Substitutions in a minibinder against a butirosin biosynthesis protein H domain

The target is a Paenibacillaceae protein containing a butirosin biosynthesis protein H N-terminal domain. The site is built mostly from helices and loops, and the binder has 66 residues in three helices. All structures and binding effects here are computed, not measured.

Target sequence: MFAYVGNGAYCYANSTSMLLDSIGEQVSPSLIEVLSGVGLGAVWFDVDNMMYFSNGIPHLGVSKALDILGFTYNECSGTDENGMVEQISEELRKNPIMLGPLDMGFLSYMPNHQYLHGCDHYVLAFWLEDGWVRLHDPAGYPYATLPVSDLIDASKTNRLQYRFYPSDLAFHYWAAPMRQRQRTSNDLYREAVLYFREVYLNADRIALEHGWKTGINAITALQRHVQGEKIDPGLQGHLTHFAFQVGARRALNYSEFFQSENPKLSELKLMQSEMFGSCHSLAVRGDYHGLGEAVRRLGEFEQQFRECLFSE

Starting binder: SLRERIERLIRHYAKIILQYSSNNSEASEFIEEIMDQFDSVPDDEESLREFLESMMERFSDFFARN

The predicted pose of the binder on its target:
């Protein structure tokens, strides 16, 4: 028996936590989210006037978090629909599996799922029988039941609109996790830092290929935009209802992660979190002059964090 | 495109609203109205920009009530 985890953010982190709990390994969703690297850095999309305080890719981050924690696992993707059902049926006889990315629009146990096509999601499946899969959905739906036909459609991912997903990510899952190594706190920290550097470097490469801005250039673009004549209404809503709140929470998790092994990185993340909170309050009040100054300071802390992360 | 951007925004906010207020028929009706209106918007830039501004005002009003 294993616990349902679904009252927090980050479906991929919660689902991974449930997967590990199913084999007796208790790892918090916040640690998994940190090790995933998803919440690092920033990206600005000029075409959309849109900001994300994220450079990581959830499915890659899940696999890397498992690697850093010392687990082995079977990761599968690209199987046709008949092959997927056969494979997951075999795996579910052994242990629960984690499925994702899935297109939320096909998750028919969710009220109003039809409006969520294109949104990526991650769940834990633990039973399959008579054309029905049983799963824990970290968005608040424990013991959900889903027709296998809907699972197949959700797994095709051909309608997902996340910019980073590769075309061959269909029918993707993790199965058969097993702890191979116990990591000391220091080992965990060292492996995580190497990966976090990779997240930043990969984000820079992808941004160069696509013409996006990252890091301080992204945050400066946000600063210039909010100090302009009129904030884009789509961006304003995103900042006030998602980006600054998520940024503040993620930064606290990173601060806690670094606290024992690198107090300077921990302090920089705490300063980021405080500044994200200030940015959110200013954005809600519509104080765009103050917001521009707070965003500038956020950029300073992000730049210092990256510099410190890459120094030895 | 602008239509694709608006679609991404609608899905983004629908996910936030429905995960936070998933048991509320009011949230369901609101999202359905937005999607129905979006489907009827002509593809020209002026129409799409007017819809985007109107849509964000409606989301803001919804968040203020809830």
């Amino acid at each position: 028996m294993f616990a349902y985890v679904g009252n927090g953010a980050y479906c991929y982190a919660n689902s991974t936590s449930m997967l590990l709990d199913s084999i007796g390994e208790q790892v918090s969703p916040s640690l998994i989210e940190v090790l995933s690297g998803v919440g690092l850095g920033a990206v600005w999309f000029d075409v959309d006037n849109m900001m994300y305080f994220s450079n990581g890719i959830p499915h890659l981050g899940v696999s890397k978090a498992l690697d850093i924690l010392g687990f082995t696992y079977n990761e599968c993707s690209g199987t046709d629909e008949n092959g997927m059902v056969e494979q997951i049926s075999e795996e579910l006889r052994k242990n629960p599996i984690m499925l994702g990315p899935l297109d939320m629009g096909f998750l028919s146990y969710m009220p109003n799922h039809q409006y969520l096509h294109g949104c990526d999601h991650y769940v834990l499946a633990f039973w399959l029988e008579d054309g029905w899969v049983r799963l824990h959905d970290p968005a608040g739906y424990p013991y959900a039941t889903l027709p296998v036909s809907d699972l197949i459609d959700a797994s095709k991912t051909n309608r997902l609109q996340y910019r980073f997903y590769p075309s061959d990510l269909a029918f993707h899952y993790w199965a058969a996790p097993m702890r191979q190594r116990q990591r000391t706190s220091n080992d965990l920290y060292r492996e995580a830092v190497l990966y976090f550097r990779e997240v930043y470097l990969n984000a820079d490469r992808i941004a160069l290929e696509h013409g996006w801005k990252t890091g301080i250039n992204a945050i400066t673009a946000l600063q210039r935009h909010v100090q302009g004549e009129k904030i884009d209404p789509g961006l304003q809503g995103h900042l006030t209802h998602f980006a600054f709140q998520v940024g503040a929470r993620r930064a606290l998790n990173y601060s806690e992660f670094f606290q024992s092994e690198n107090p300077k990185l921990s302090e920089l993340k705490l300063m980021q979190s405080e500044m994200f909170g200030s940015c959110h309050s200013l954005a809600v009040r519509g104080d765009y002059h103050g917001l521009g100054e707070a965003v500038r300071r956020l950029g300073e802390f992000e730049q210092q964090f990256r510099e410190c992360l890459f120094s030895e | 495109s602008l239509r694709e951007r608006i679609e991404r925004l609608i899905r983004h906010y629908a996910k936030i609203i429905l995960q936070y207020s998933s048991n509320n028929s009011e949230a369901s009706e609101f999202i359905e109205e937005i999607m129905d209106q979006f489907d009827s918007v002509p593809d020209d830039e002026e129409s799409l920009r007017e819809f985007l501004e109107s849509m964000m005002e409606r989301f803001s009003d919804f968040f203020a009530r809830n």

Each mutant is made from, and compared with, the best design so far, called the current lead. Substituted residues are always the binder's, and the residues they touch are the target's.

1. Lysine goes in place of Arg8, glutamine in place of Arg11 and alanine in place of Glu53. The starting design has no reliable docking position, so their contacts are unknown. These substitutions may render the binder less potent at binding the target, and they are dropped. The mutant cannot be placed either, leaving the loss unexplained.

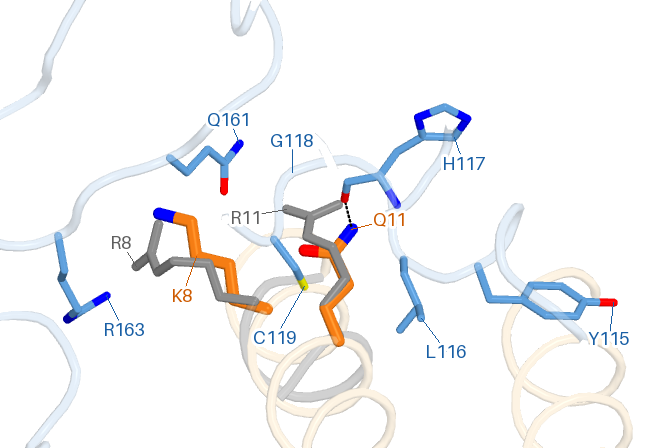
Binder Arg8 to lysine and Arg11 to glutamine, with old side chains gray, new ones orange, and target residues including His117 and Arg163 blue. The close-ups each come from a single predicted structure, whose polar contacts are dashed; the text follows the consensus of the predictions, so the two can differ.

2. Phenylalanine replaces Leu18, aspartate Ser60 and serine Ala64, again with no known contacts to lose. Engagement likely intensifies, and this becomes the current lead. It docks in a defined way: Phe18 lies against Asn112, Tyr115 and Leu116, Asp60 hydrogen-bonds to His241, and Ser64 makes no lasting contact. The broader ring and the new hydrogen bond may both help seat the binder.

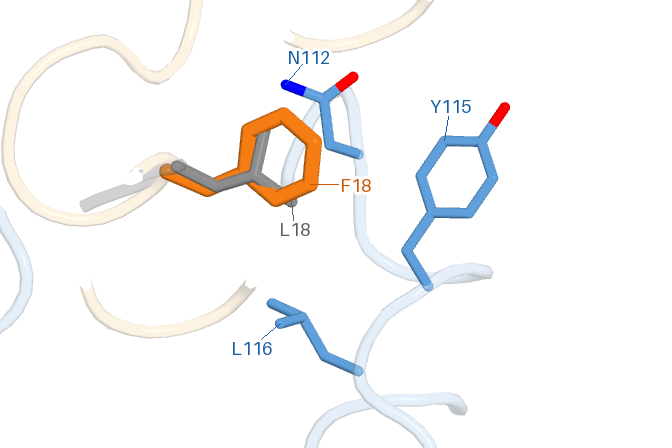
Phenylalanine in place of binder Leu18, with target Asn112, Tyr115 and Leu116.

3. Arginine goes in place of Ile16, threonine in place of Glu53 and alanine in place of Phe63. Ile16 rests on Phe242, Glu53 pairs with Lys230 and touches Pro233, and Phe63 leans on His241. In predicted binding this is a large step backward. No convincing complex remains, perhaps because a charge enters a nonpolar contact while a salt bridge and a ring disappear.

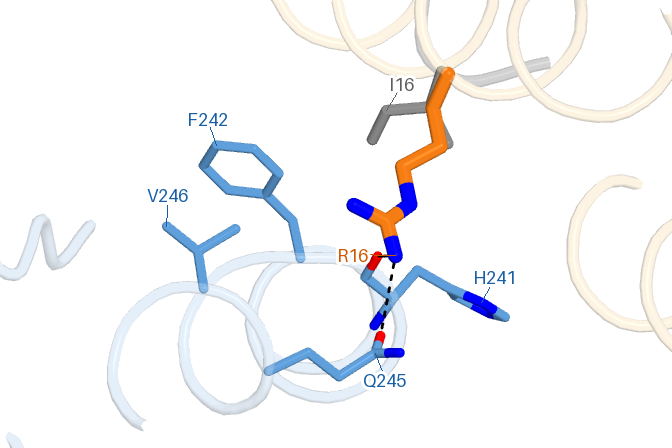
Arginine in place of binder Ile16, with target His241, Phe242, Gln245 and Val246.

4. Asparagine replaces Arg5, tyrosine Phe18 and alanine Ser22. Arg5 bonds to the Asp48 backbone and pairs with Asp232, Phe18 covers the Tyr115 patch, and Ser22, in a loop, has no steady partner. The changes may make binding weaker than the current lead's. Docking becomes uncertain, plausibly because short, neutral asparagine cannot keep the salt bridge, though the tyrosine hydroxyl could also interfere.

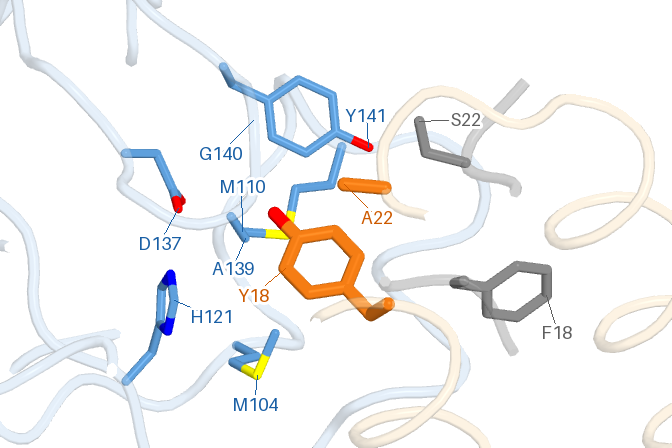
Binder Phe18 to tyrosine and Ser22 to alanine, with target Met104, Met110, His121 and Tyr141.

5. Threonine replaces Arg8, and methionine both Tyr13 and the uninvolved Ser22. Arg8 pairs with Asp48 but lies near the like-charged Arg163, while Tyr13 bonds to the backbone of Gly234, Gly237 and His238. Engagement likely remains steady, and the current lead stays. Thr8 hydrogen-bonds to Gln161, and Met13 only grazes Gly237 and His238. Binder Ile16 and Asn23 gain contacts with His241 and Pro111 respectively, while binder Leu52 leaves Pro233. Gains and losses seem to cancel.

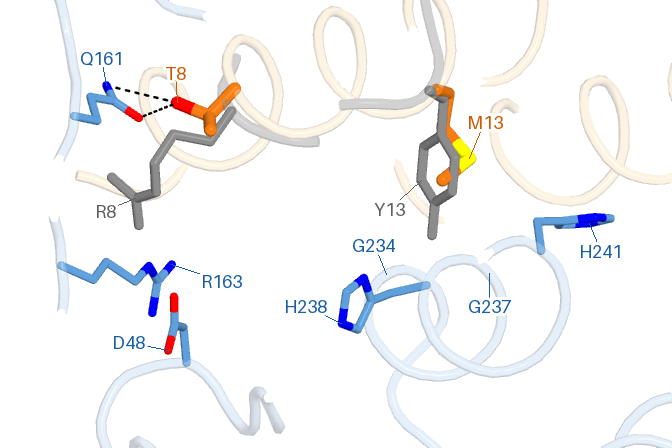
Binder Arg8 to threonine and Tyr13 to methionine, with target Asp48, Gln161, Gly237 and His238.

6. Methionine goes in place of Arg5, the partner of Asp48 and Asp232, and tyrosine in place of Phe18 on the Tyr115 patch. Modelled binding takes a step backward. Met5 merely brushes Asp48, while Tyr18 keeps Leu116 but trades Asn112 and Tyr115 for Pro111. New contacts from binder Lys15 to Asp120 and binder Tyr20 to Ala9 apparently cannot offset the lost salt bridge and altered ring packing.

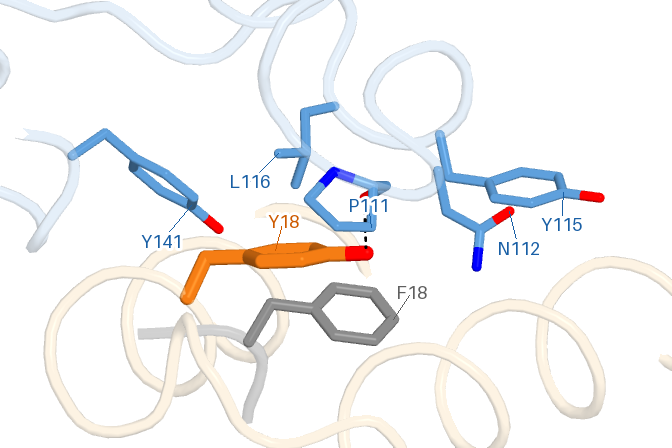
Tyrosine in place of binder Phe18, with target Pro111, Asn112, Tyr115 and Leu116.

7. Arginine replaces Glu32, which lies against Tyr115, histidine replaces Glu53, the partner of Lys230, and tyrosine replaces Asp60, which bonds to His241. This may leave the binder less potent than the current lead. Its position is unresolved, and removing both acidic contacts from the third helix is a possible cause.

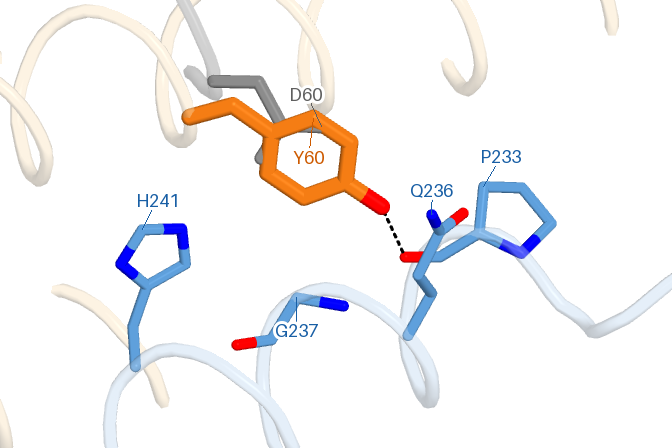
Tyrosine in place of binder Asp60, with target Pro233, Gln236, Gly237 and His241.

8. Tyrosine replaces both Arg11 and Lys15, and leucine replaces Tyr20. Arg11 bonds to the His117 backbone, Lys15 runs along Met104 and Cys119 to the Asp120 backbone, and Tyr20 grazes Arg249. Engagement likely fades. No dependable pose emerges, suggesting that the target loop suits slender, flexible hydrogen-bond donors better than rings.

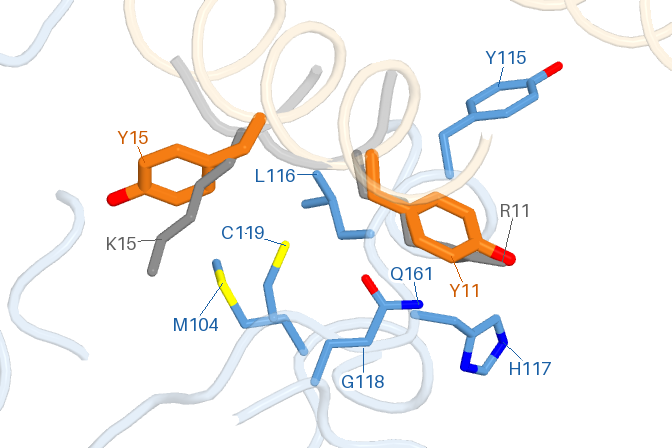
Tyrosines in place of binder Arg11 and Lys15, with target Met104, His117 and Cys119.

9. Glutamate goes in place of Arg5, beside Asp48 and Asp232, and leucine in place of Phe18, against Asn112, Tyr115 and Leu116. For computed binding, this is a setback. The docking loses definition, probably because an acid now faces two acids, because leucine covers less surface, or both.

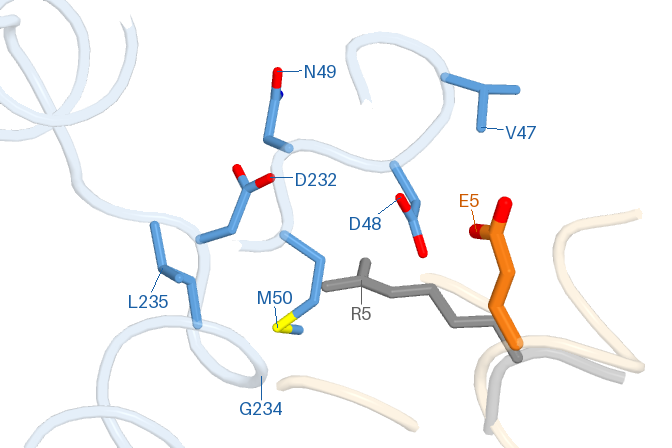
Glutamate in place of binder Arg5, with target Asp48, Met50 and Asp232.

10. Aspartate replaces Ala14, tryptophan Glu53 and serine Asp60. Ala14 lightly touches Tyr115 and Leu116, while Glu53 holds Lys230 and Asp60 holds His241. The set may render the binder far less potent. With no trustworthy complex to inspect, one can only suspect the cost of a charge beside nonpolar side chains, added to the loss of two acidic contacts.

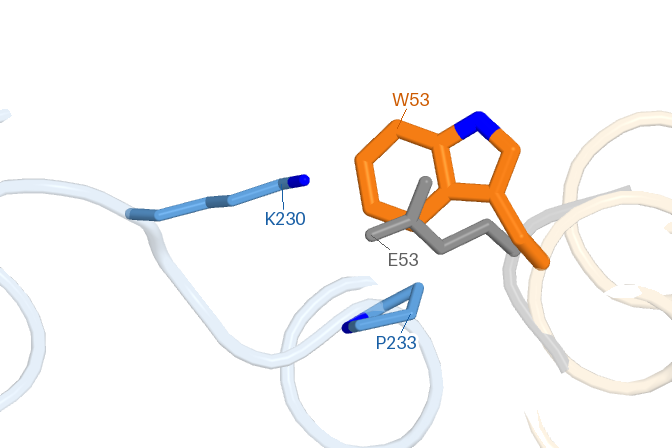
Tryptophan in place of binder Glu53, with target Lys230 and Pro233.

11. Phenylalanine replaces Tyr13, arginine Tyr20 and leucine Phe63. Tyr13 bonds to the backbone around Gly237, Tyr20 skims Arg249, and Phe63 rests on His241. Engagement likely intensifies greatly, making this the current lead. Phe13 lies on Gly237 and His241, Arg20 bonds to the His241 backbone, and Leu63 still packs against that histidine. A closer fit around His241 may explain the gain, although no single substitution can take the credit.

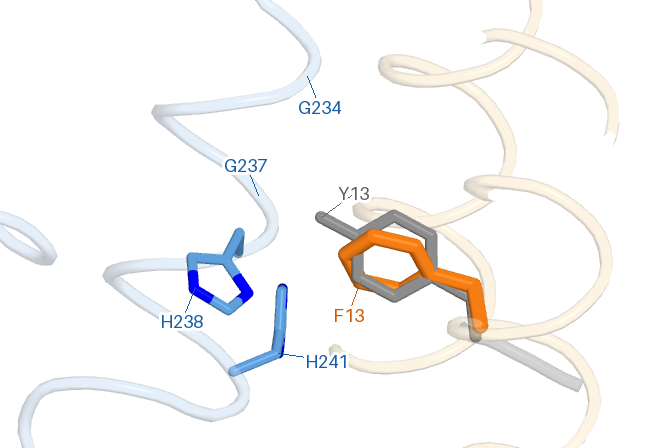
Phenylalanine in place of binder Tyr13, with target Gly234, Gly237, His238 and His241.

12. Tyrosine replaces Arg8, glutamate Arg11 and lysine Ile31. Arg8 pairs with Asp48, Arg11 now lies along Gly118 and Cys119, and Ile31 sits against Tyr115. In predicted binding, this falls far behind the current lead. The mutant finds no settled position, perhaps from losing two arginines while putting a charge into a hydrophobic contact.

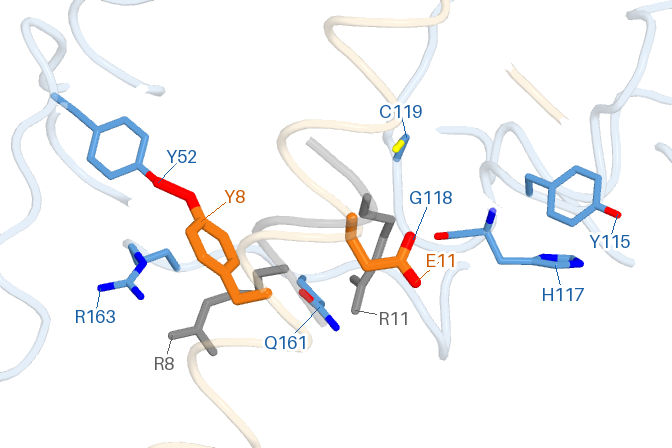
Binder Arg8 to tyrosine and Arg11 to glutamate, with target Gly118, Cys119 and Arg163.

13. Glycine goes in place of Arg11, on Gly118 and Cys119, and tyrosine in place of Ser28, which hydrogen-bonds to Asn112. The pair may weaken binding. Gly11 scarcely reaches Tyr115 and Cys119, Tyr28 settles on Tyr115, and binder Phe18 loses Leu116. Glycine probably sacrifices packing and helix stability, and the new ring may disturb Phe18.

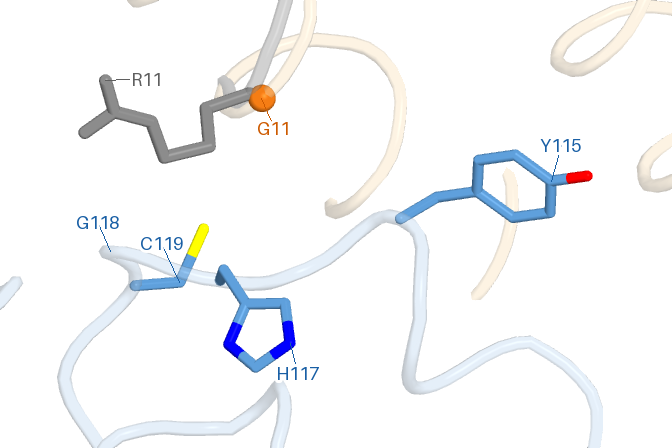
Glycine in place of binder Arg11, with target Tyr115, His117, Gly118 and Cys119.

14. Isoleucine replaces Lys15, glutamate Arg20 and tryptophan Met35, which touch Met104, the His241 backbone and Tyr115 respectively. Engagement likely diminishes. Ile15 shifts to Cys119 and Trp35 keeps Tyr115, but Glu20 finds no stable partner. Glutamate cannot donate arginine's hydrogen bond, which may account for part of the loss.

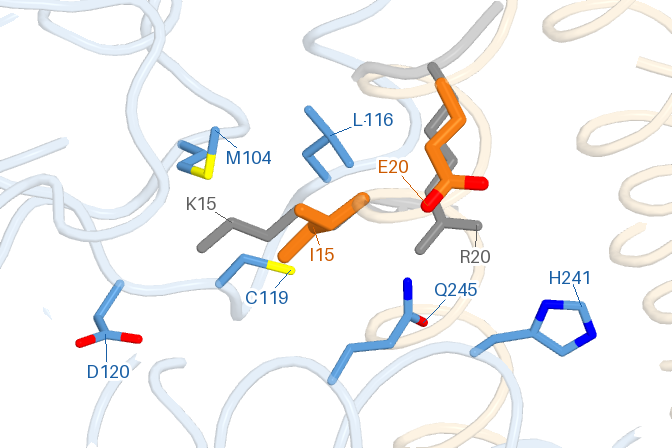
Binder Lys15 to isoleucine and Arg20 to glutamate, with target Met104, Cys119 and His241.

15. Arginine replaces Lys15, on Met104, and methionine replaces both Ile16, on Phe242, and Asp60, bonded to His241. Modelled binding shows neither gain nor loss, so the current lead stays. Arg15 adds Cys119 and the Asp120 backbone, Met16 spans His241 and Phe242, Met60 lies over Gln236, Gly237 and His241, and binder Asn24 reaches Pro111. The extra contacts may simply repay the lost Asp60 hydrogen bond.

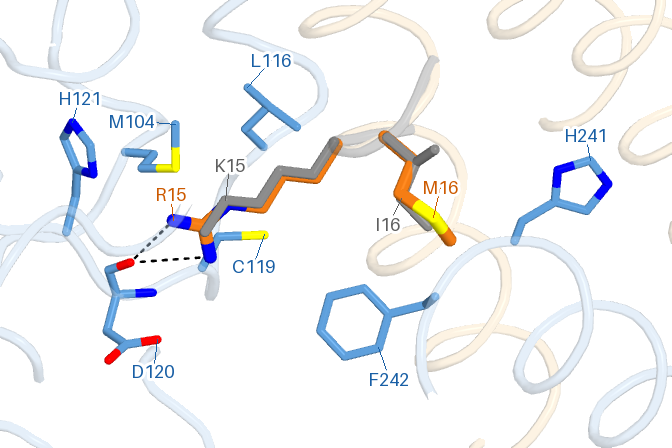
Binder Lys15 to arginine and Ile16 to methionine, with target Met104, Asp120, His241 and Phe242.

16. Lysine goes in place of both Arg5, which engages Asp48 and Asp232, and Glu32, which touches and hydrogen-bonds to Tyr115. These substitutions may render the binder more potent, and both are kept. Lys5 retains the Asp48 backbone bond and the Asp232 salt bridge, while Lys32 rests on Tyr115 without the hydrogen bond. Neither gains a partner, so their contacts do not explain the improvement.

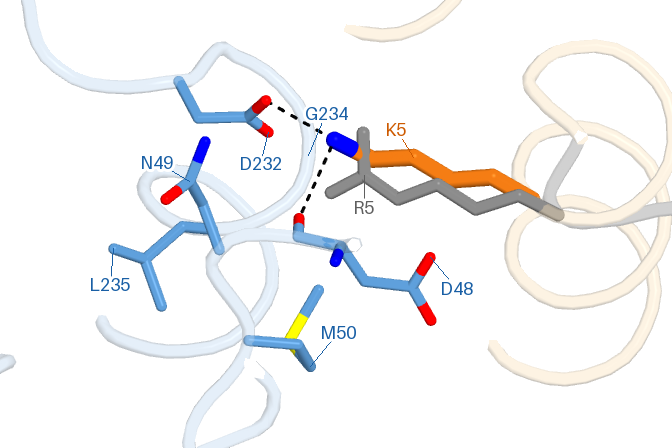
Lysine in place of binder Arg5, with target Asp48, Met50 and Asp232.

Mutant 16 is the best design, with a confidently modelled interface and predicted binding far better than the start's. It carries Lys5, Phe13, Phe18, Arg20, Lys32, Asp60, Leu63 and Ser64, gathered from mutants 2, 11 and 16.

Final binder: SLREKIERLIRHFAKIIFQRSSNNSEASEFIKEIMDQFDSVPDDEESLREFLESMMERFDDFLSRN

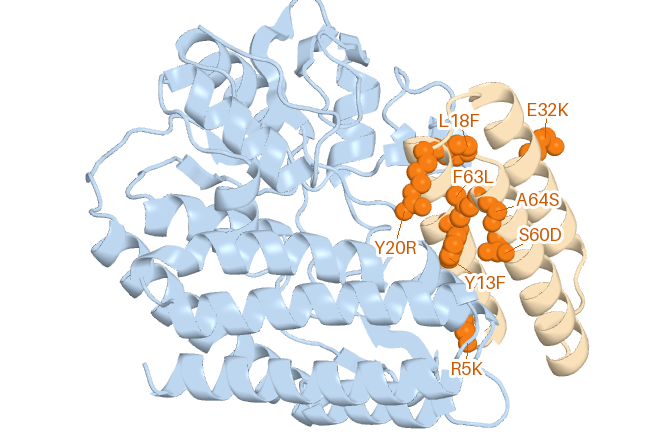
The final complex, with the target pale blue, the binder pale orange and side chains that differ from the start as orange spheres.

The predictions favor a binder whose first helix bridges two target patches. Around target Tyr115, they favor nonpolar packing from binder Phe18, supported by Ile31, Met35 and the Lys32 side chain. Around target His241 and Phe242, they favor hydrophobic binder residues at 13, 16 and 63, with Arg20 donating a hydrogen bond to the backbone. Binder Asp60 also bonds there, though methionine is tolerated alongside other changes.

Beyond these patches, the models favor a positive side chain at binder position 5 for target Asp48 and Asp232, long basic ones at 11 and 15 for the target loop from His117 to Asp120, and glutamate at 53 for target Lys230. They disfavor mutants that remove the positive charge at binder positions 5, 11 or 15, put an acid at 20, or bring charges into 14, 16 or 31. Every mutant combines substitutions, so each of these preferences remains an inference.